Side-chain swaps in a nanobody against a streptococcal bacteriocin

The target was a Streptococcus protein annotated as a bacteriocin, possibly a single domain of it.

Target sequence: MIKSNLYKKVYKIVYIIDFSELEQEPLFNNKFQEIGEWFTNSGKRWICSSILSPDDFKSYILKNVKITDGAKIKFFKDYFPISTNSEIEF

Starting nanobody sequence: QVKLEESGGGLVQAGGSLRLSCAASGSISGILYIGWFRQAPGKEREFVADINTGSGRRYYADSVKGRFTIYRDNYKNTVYLQMNSLKPEDTAVYYCNAFDARRAEQYWGQGTQVTVSS

The site lay on the target's strands and neighbouring loops. It included hydrophobic residues (Val14, Ile16, Phe39, Ile47, Phe80) and charged ones (Asp18, Arg45, Asp78, Glu87). Nanobody residues are numbered sequentially, not by an antibody scheme. All structures and binding effects described here were computed, and none was measured. Each design was made from, and compared with, the best so far, called the reference.

1. G30S and Y33F changed CDR1 of the starting nanobody. Gly30 had grazed the target's Phe80, while Tyr33 had packed on its Phe39 and Ile47 and hydrogen-bonded to its Glu87. With these swaps, predicted binding went up, and the design became the reference. Ser30 rested on target Pro81, and Phe33 on target Ile16 and Ile47. A ring without a hydroxyl plausibly suited that greasy patch, though either swap could have contributed.

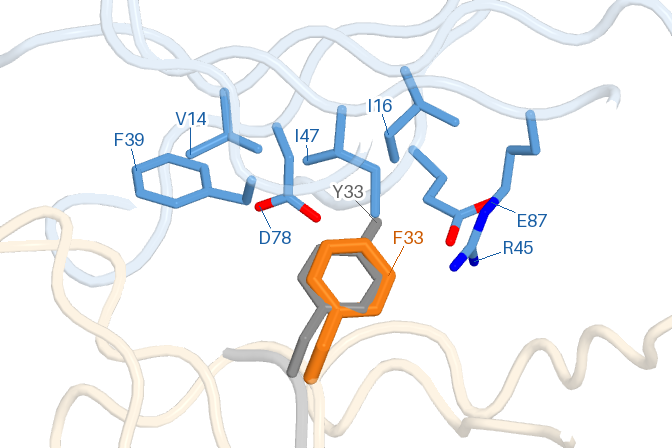
Y33F, with the old side chain gray, the new one orange, and target residues including Ile16, Phe39, Ile47 and Glu87 blue. In every panel, a dashed line is a polar contact in that particular model; the text follows the consensus of the predictions, so the two can differ.

2. F33M and F99L replaced two rings: Phe33, on the target's Ile16 and Ile47, and Phe99 of CDR3, on its Val14 and Phe39. Predicted affinity decreased sharply, so the reference stood. Met33 kept both isoleucine contacts, but Leu99 lost target Val14. Flexible or branched chains may have covered this surface less well than flat rings.

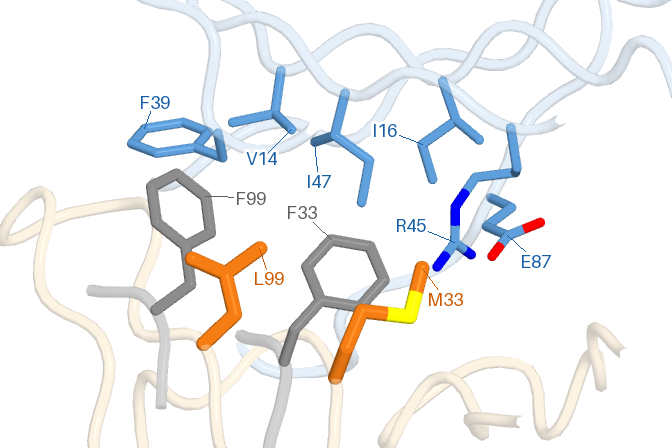
F33M and F99L near target Val14, Ile16, Phe39 and Ile47.

3. F33Y was paired with T53I in CDR2. Phe33 had lain against the target's two isoleucines, and Thr53 had brushed its Phe80. Against the reference, the design was predicted to be far weaker. No reliable binding arrangement emerged, leaving no contacts to explain the loss.

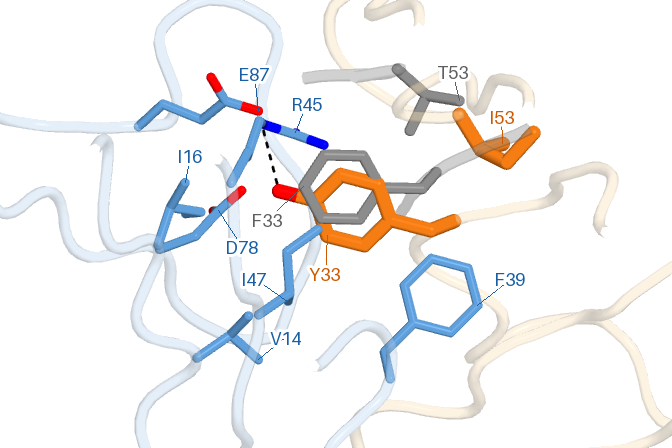
F33Y and T53I, with target Ile16, Phe39, Ile47 and Glu87.

4. Y59V and F99V shortened Tyr59 of CDR2, which had packed on the target's Arg45, and Phe99, which had covered its Val14 and Phe39. Modelled binding went down steeply. Both valines kept those partners, but the nanobody shifted, and its Leu32 left target Val14 and Phe80. The smaller side chains probably supported the original fit poorly.

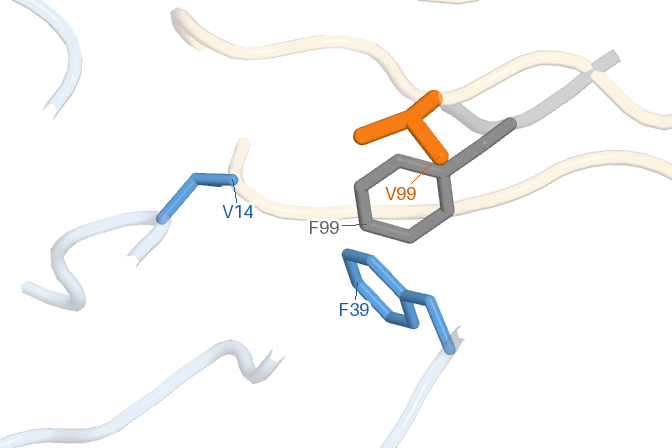
F99V beside target Val14 and Phe39.

5. L32Y and F33L altered adjacent CDR1 residues. Leu32 had touched the target's Val14, Asp78 and Phe80, and Phe33 its Ile16 and Ile47. Affinity was expected to decrease. Tyr32 added a hydrogen bond to target Asp78, but the nanobody's Asn52 lost its own, and Leu33 abandoned the isoleucines for target Phe39. The new bond apparently did not repay these losses.

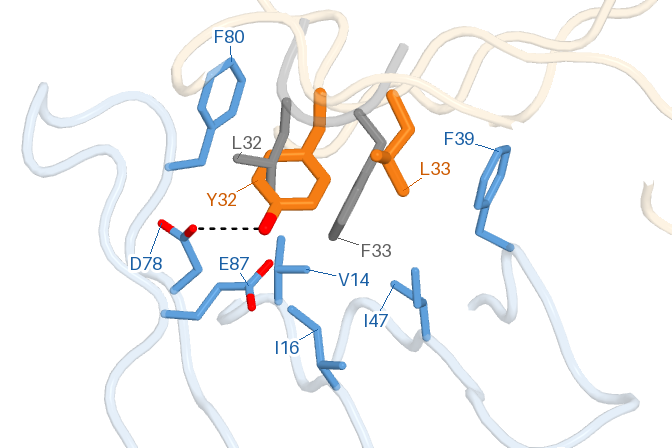
L32Y and F33L among target Val14, Ile16, Phe39, Ile47, Asp78 and Phe80.

6. F33Y alone added a hydroxyl to the ring that sat on the target's Ile16 and Ile47. Relative to the reference, predicted binding was much weaker. Tyr33 hydrogen-bonded to target Asp78 and Glu87 and gained Phe39, but left Ile16, while the nanobody's Ser30 slipped off target Pro81. The hydroxyl may have drawn the ring from its best packing, and burying polar groups costs them their water. This single swap suggested that Y33F had mattered in design 1.

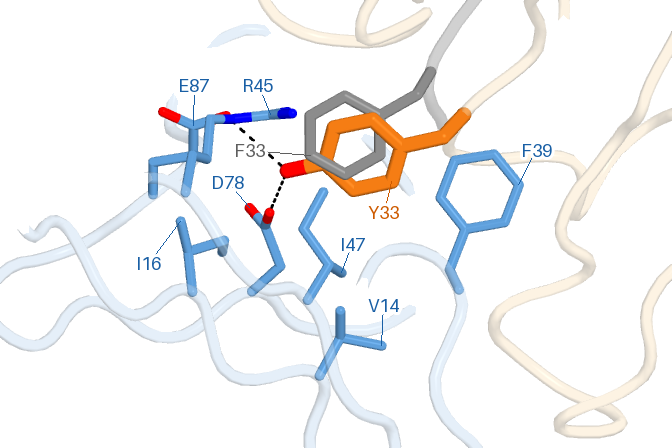
F33Y, with target Ile16, Phe39, Ile47, Asp78 and Glu87.

7. D50F replaced the CDR2 aspartate that formed a salt bridge with the target's Arg45, and F99W enlarged the ring on its Val14 and Phe39. With both swaps, computed binding fell greatly. The complex could not be modelled with confidence. Losing the charge pair or crowding position 99 could each have been responsible.

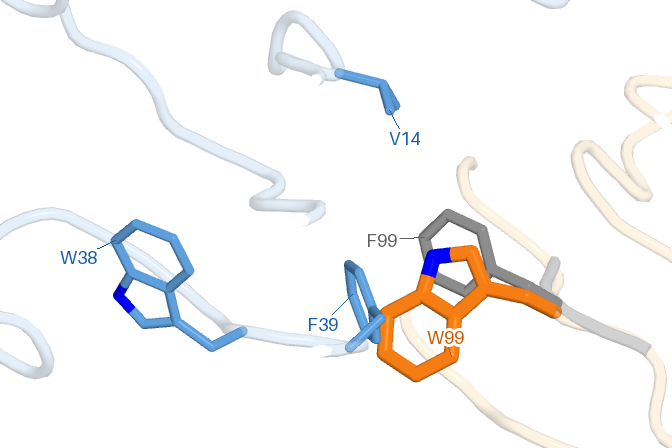
F99W laid onto the reference's pose, near target Val14, Trp38 and Phe39.

8. F33L and F99S exchanged the rings that faced the target's Ile16 and Ile47, and its Val14 and Phe39, respectively. A large decrease in affinity was predicted. The nanobody found no dependable position, perhaps because too little hydrophobic surface remained to seat it.

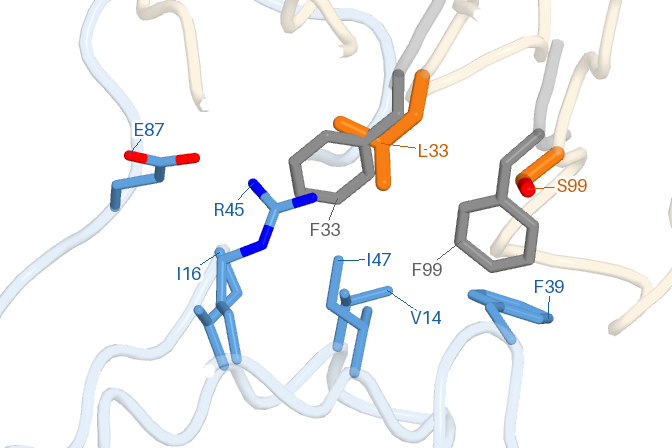
F33L and F99S near target Val14, Ile16, Phe39 and Ile47.

9. S29F enlarged a CDR1 residue that skimmed the target's Phe80 and Pro81, and Y59A trimmed the tyrosine on its Arg45. Compared with the reference, the design was far weaker in the prediction. Phe29 only grazed target Phe80, Ala59 still met Arg45, and the nanobody's Ser30 lost target Pro81. The added ring seemingly gained little, while alanine offered the arginine less surface.

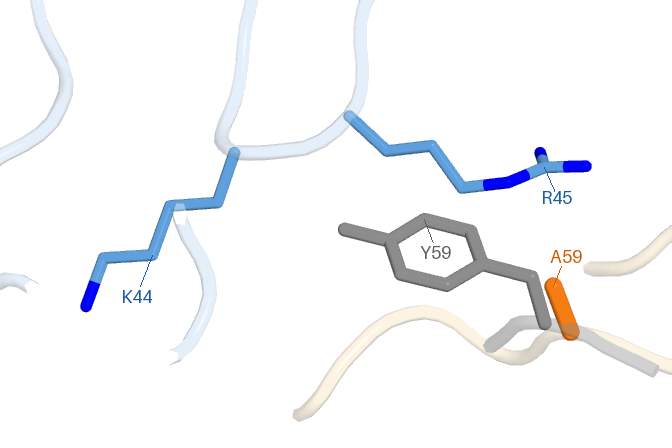
Y59A beside target Lys44 and Arg45.

10. F33Y was combined with D50E. Phe33 had packed on the target's isoleucines, and Asp50 had paired with its Arg45. Predicted binding dropped a long way, and no trustworthy complex resulted. Since F33Y alone had been costly, this said little about whether the longer acid was tolerated.

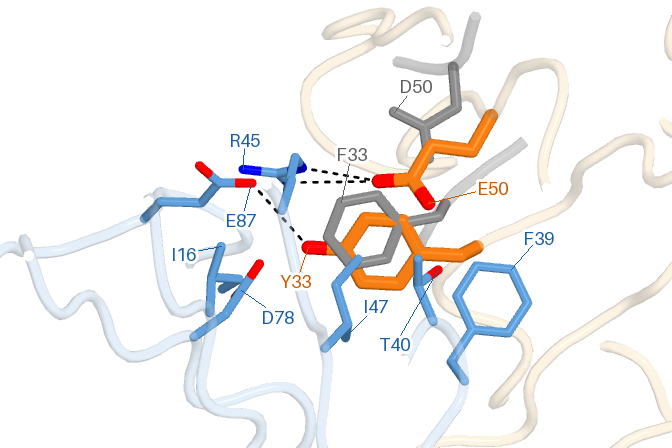
F33Y and D50E, with target Ile16, Arg45, Ile47 and Glu87.

11. L32G removed the side chain touching the target's Val14, Asp78 and Phe80, and R57H replaced the CDR2 arginine salt-bridged to its Glu87. Affinity was expected to fall markedly. Gly32 retained only a glancing contact with target Phe80, and His57, usually uncharged, offered Glu87 a hydrogen bond instead of a salt bridge. Both losses plausibly counted.

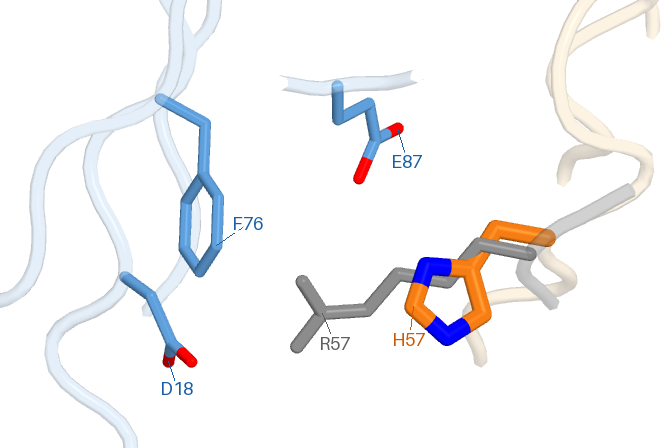
R57H near target Asp18, Phe76 and Glu87.

12. I31F in CDR1 and A101I in CDR3 added bulk around the target's Phe80, which Ile31 had brushed and Ala101 had packed against. Next to the reference, modelled binding was much weaker. The nanobody's placement was uncertain, so crowding remained only a possible explanation.

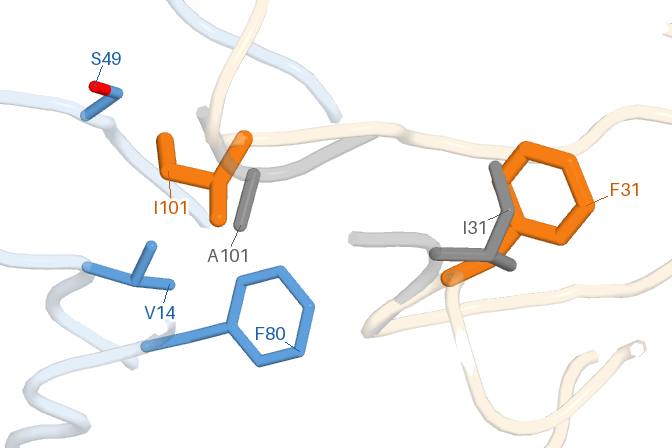
I31F and A101I, with target Val14, Ser49 and Phe80.

13. F99E and A104Y changed CDR3, where Phe99 had covered the target's Val14 and Phe39 and Ala104 had touched its Glu37. With this pair, predicted binding went down heavily. No convincing complex formed. An acid would be expected to suit that hydrophobic surface poorly, although the added tyrosine might also have interfered.

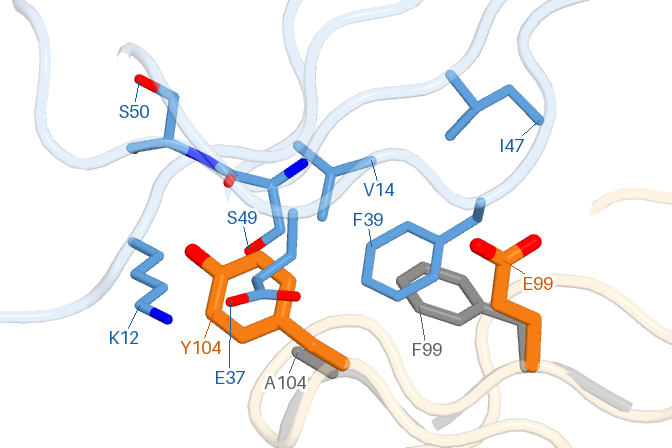
F99E and A104Y laid onto the reference's pose, near target Val14, Glu37 and Phe39.

14. F99Y alone added a hydroxyl to the ring on the target's Val14 and Phe39. Predicted affinity increased, and this design became the reference. Tyr99 kept target Phe39 but lost Val14. Elsewhere, the nanobody's Tyr59 hydrogen-bonded to the backbone of target Arg45, and its Asp62 formed a salt bridge with target Lys44. The local contacts did not explain the gain, which may have come from a subtle reseating of the nanobody.

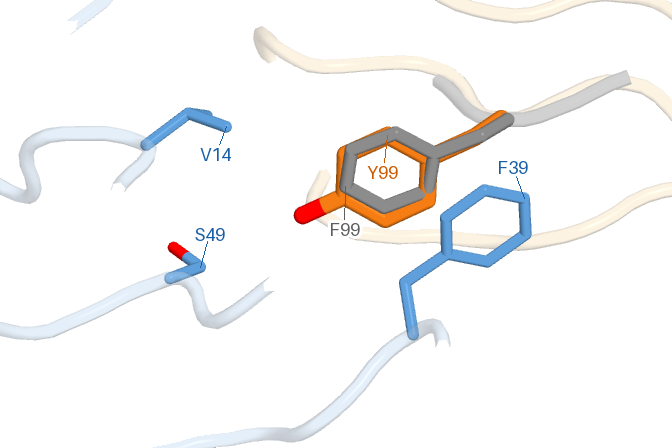
F99Y beside target Val14, Phe39 and Ser49.

15. R57Y and Y59V replaced Arg57, the partner of the target's Glu87, and Tyr59, which packed on its Arg45 and bonded to that residue's backbone. Against the new reference, the design was predicted to be far weaker. Its position could not be established, possibly because CDR2 had given up two anchors at once.

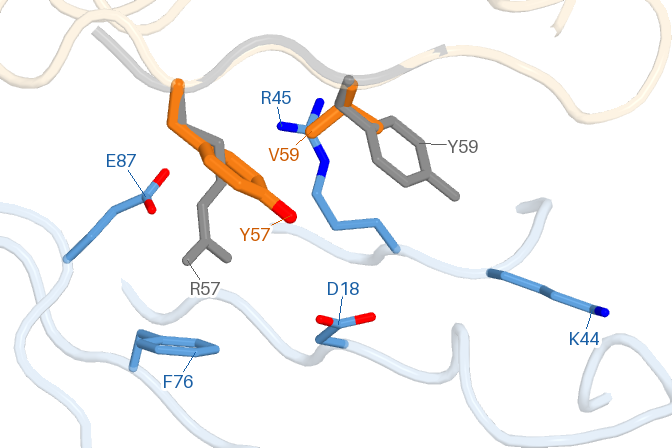
R57Y and Y59V laid onto the reference's pose, near target Asp18, Arg45 and Glu87.

16. Y99L and Q106E changed two CDR3 residues that both packed on the target's Phe39. With these swaps, computed binding declined steeply, and no reliable arrangement was found. Removing a ring and placing a charge beside target Phe39 were both plausible causes.

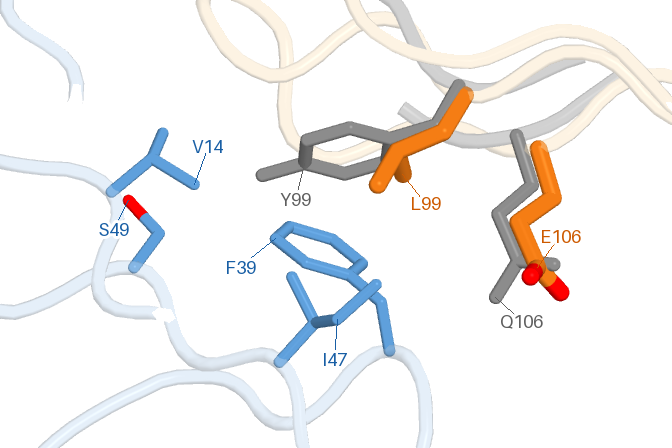
Y99L and Q106E, with target Val14, Phe39 and Ile47.

17. Y99L was paired with D100S. Tyr99 had rested on the target's Phe39, whereas Asp100 had made no lasting target contact. A large loss of affinity was predicted. Leu99 still reached target Phe39, Ser100 stayed unengaged, and the nanobody's Ser30 lost target Pro81. The missing ring was the likelier cause, though Asp100 might have helped shape the loop.

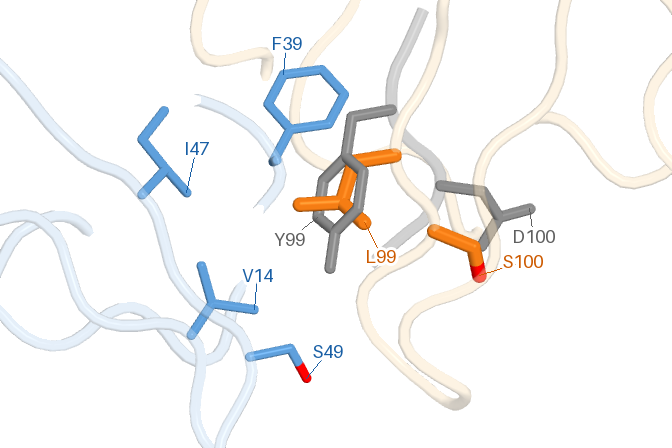
Y99L and D100S, with target Val14, Phe39 and Ile47.

18. T53S and Y59W altered CDR2. Thr53 had grazed the target's Phe80, and Tyr59 had packed on its Arg45 and hydrogen-bonded to that backbone. Relative to the reference, predicted binding was stronger, and both swaps were kept. Ser53 settled against target Phe80, while Trp59 gave up the hydrogen bond but spread across target Asp18, Ser20 and Arg45. Broader packing probably helped, although neither swap was tested alone.

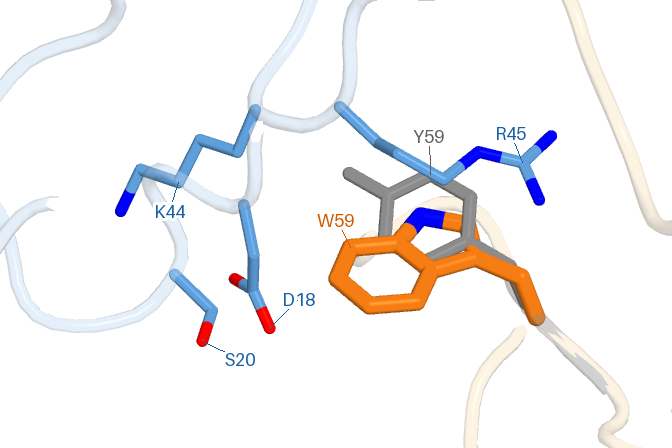
Y59W among target Asp18, Ser20, Lys44 and Arg45.

Design 18 was the best overall. It carried G30S, Y33F, T53S, Y59W and F99Y, had a confidently modelled interface, and was predicted to bind far better than the starting nanobody.

Final sequence: QVKLEESGGGLVQAGGSLRLSCAASGSISSILFIGWFRQAPGKEREFVADINSGSGRRWYADSVKGRFTIYRDNYKNTVYLQMNSLKPEDTAVYYCNAYDARRAEQYWGQGTQVTVSS

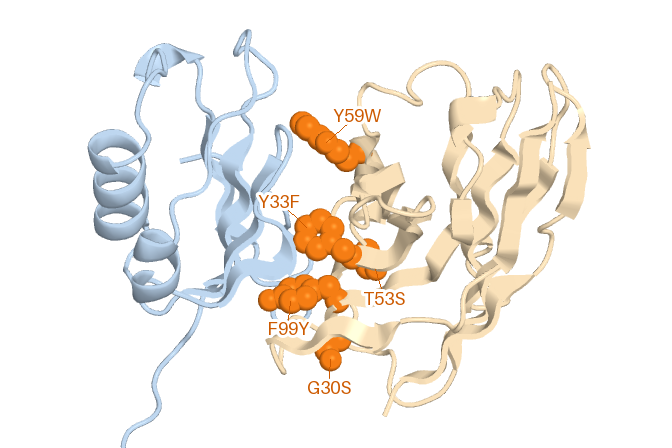
The final complex, with the target pale blue, the nanobody pale orange, and side chains differing from the start as orange spheres.

The predictions favored three aromatic nanobody residues: Phe33 on the target's Ile16, Phe39 and Ile47, Tyr99 on its Phe39, and Trp59 across its Asp18, Ser20 and Arg45. Single swaps supported phenylalanine over tyrosine at 33 and the opposite at 99, so the value of a hydroxyl depended on its surroundings.

Around these rings, the favored design kept Leu32 against target Val14, Asp78 and Phe80, with small serines at 30 and 53 beside target Pro81 and Phe80. Nanobody Asp50 and Arg57 complemented target Arg45 and Glu87, and nanobody Asn52 hydrogen-bonded to target Asp78, Ser86 and Glu87.

The predictions argued against tyrosine at 33 and, less firmly because those swaps came in pairs, against non-aromatic residues at 33, 59 or 99, disruption of the salt bridges at 50 and 57, and added bulk at 31 and 101 beside the target's Phe80.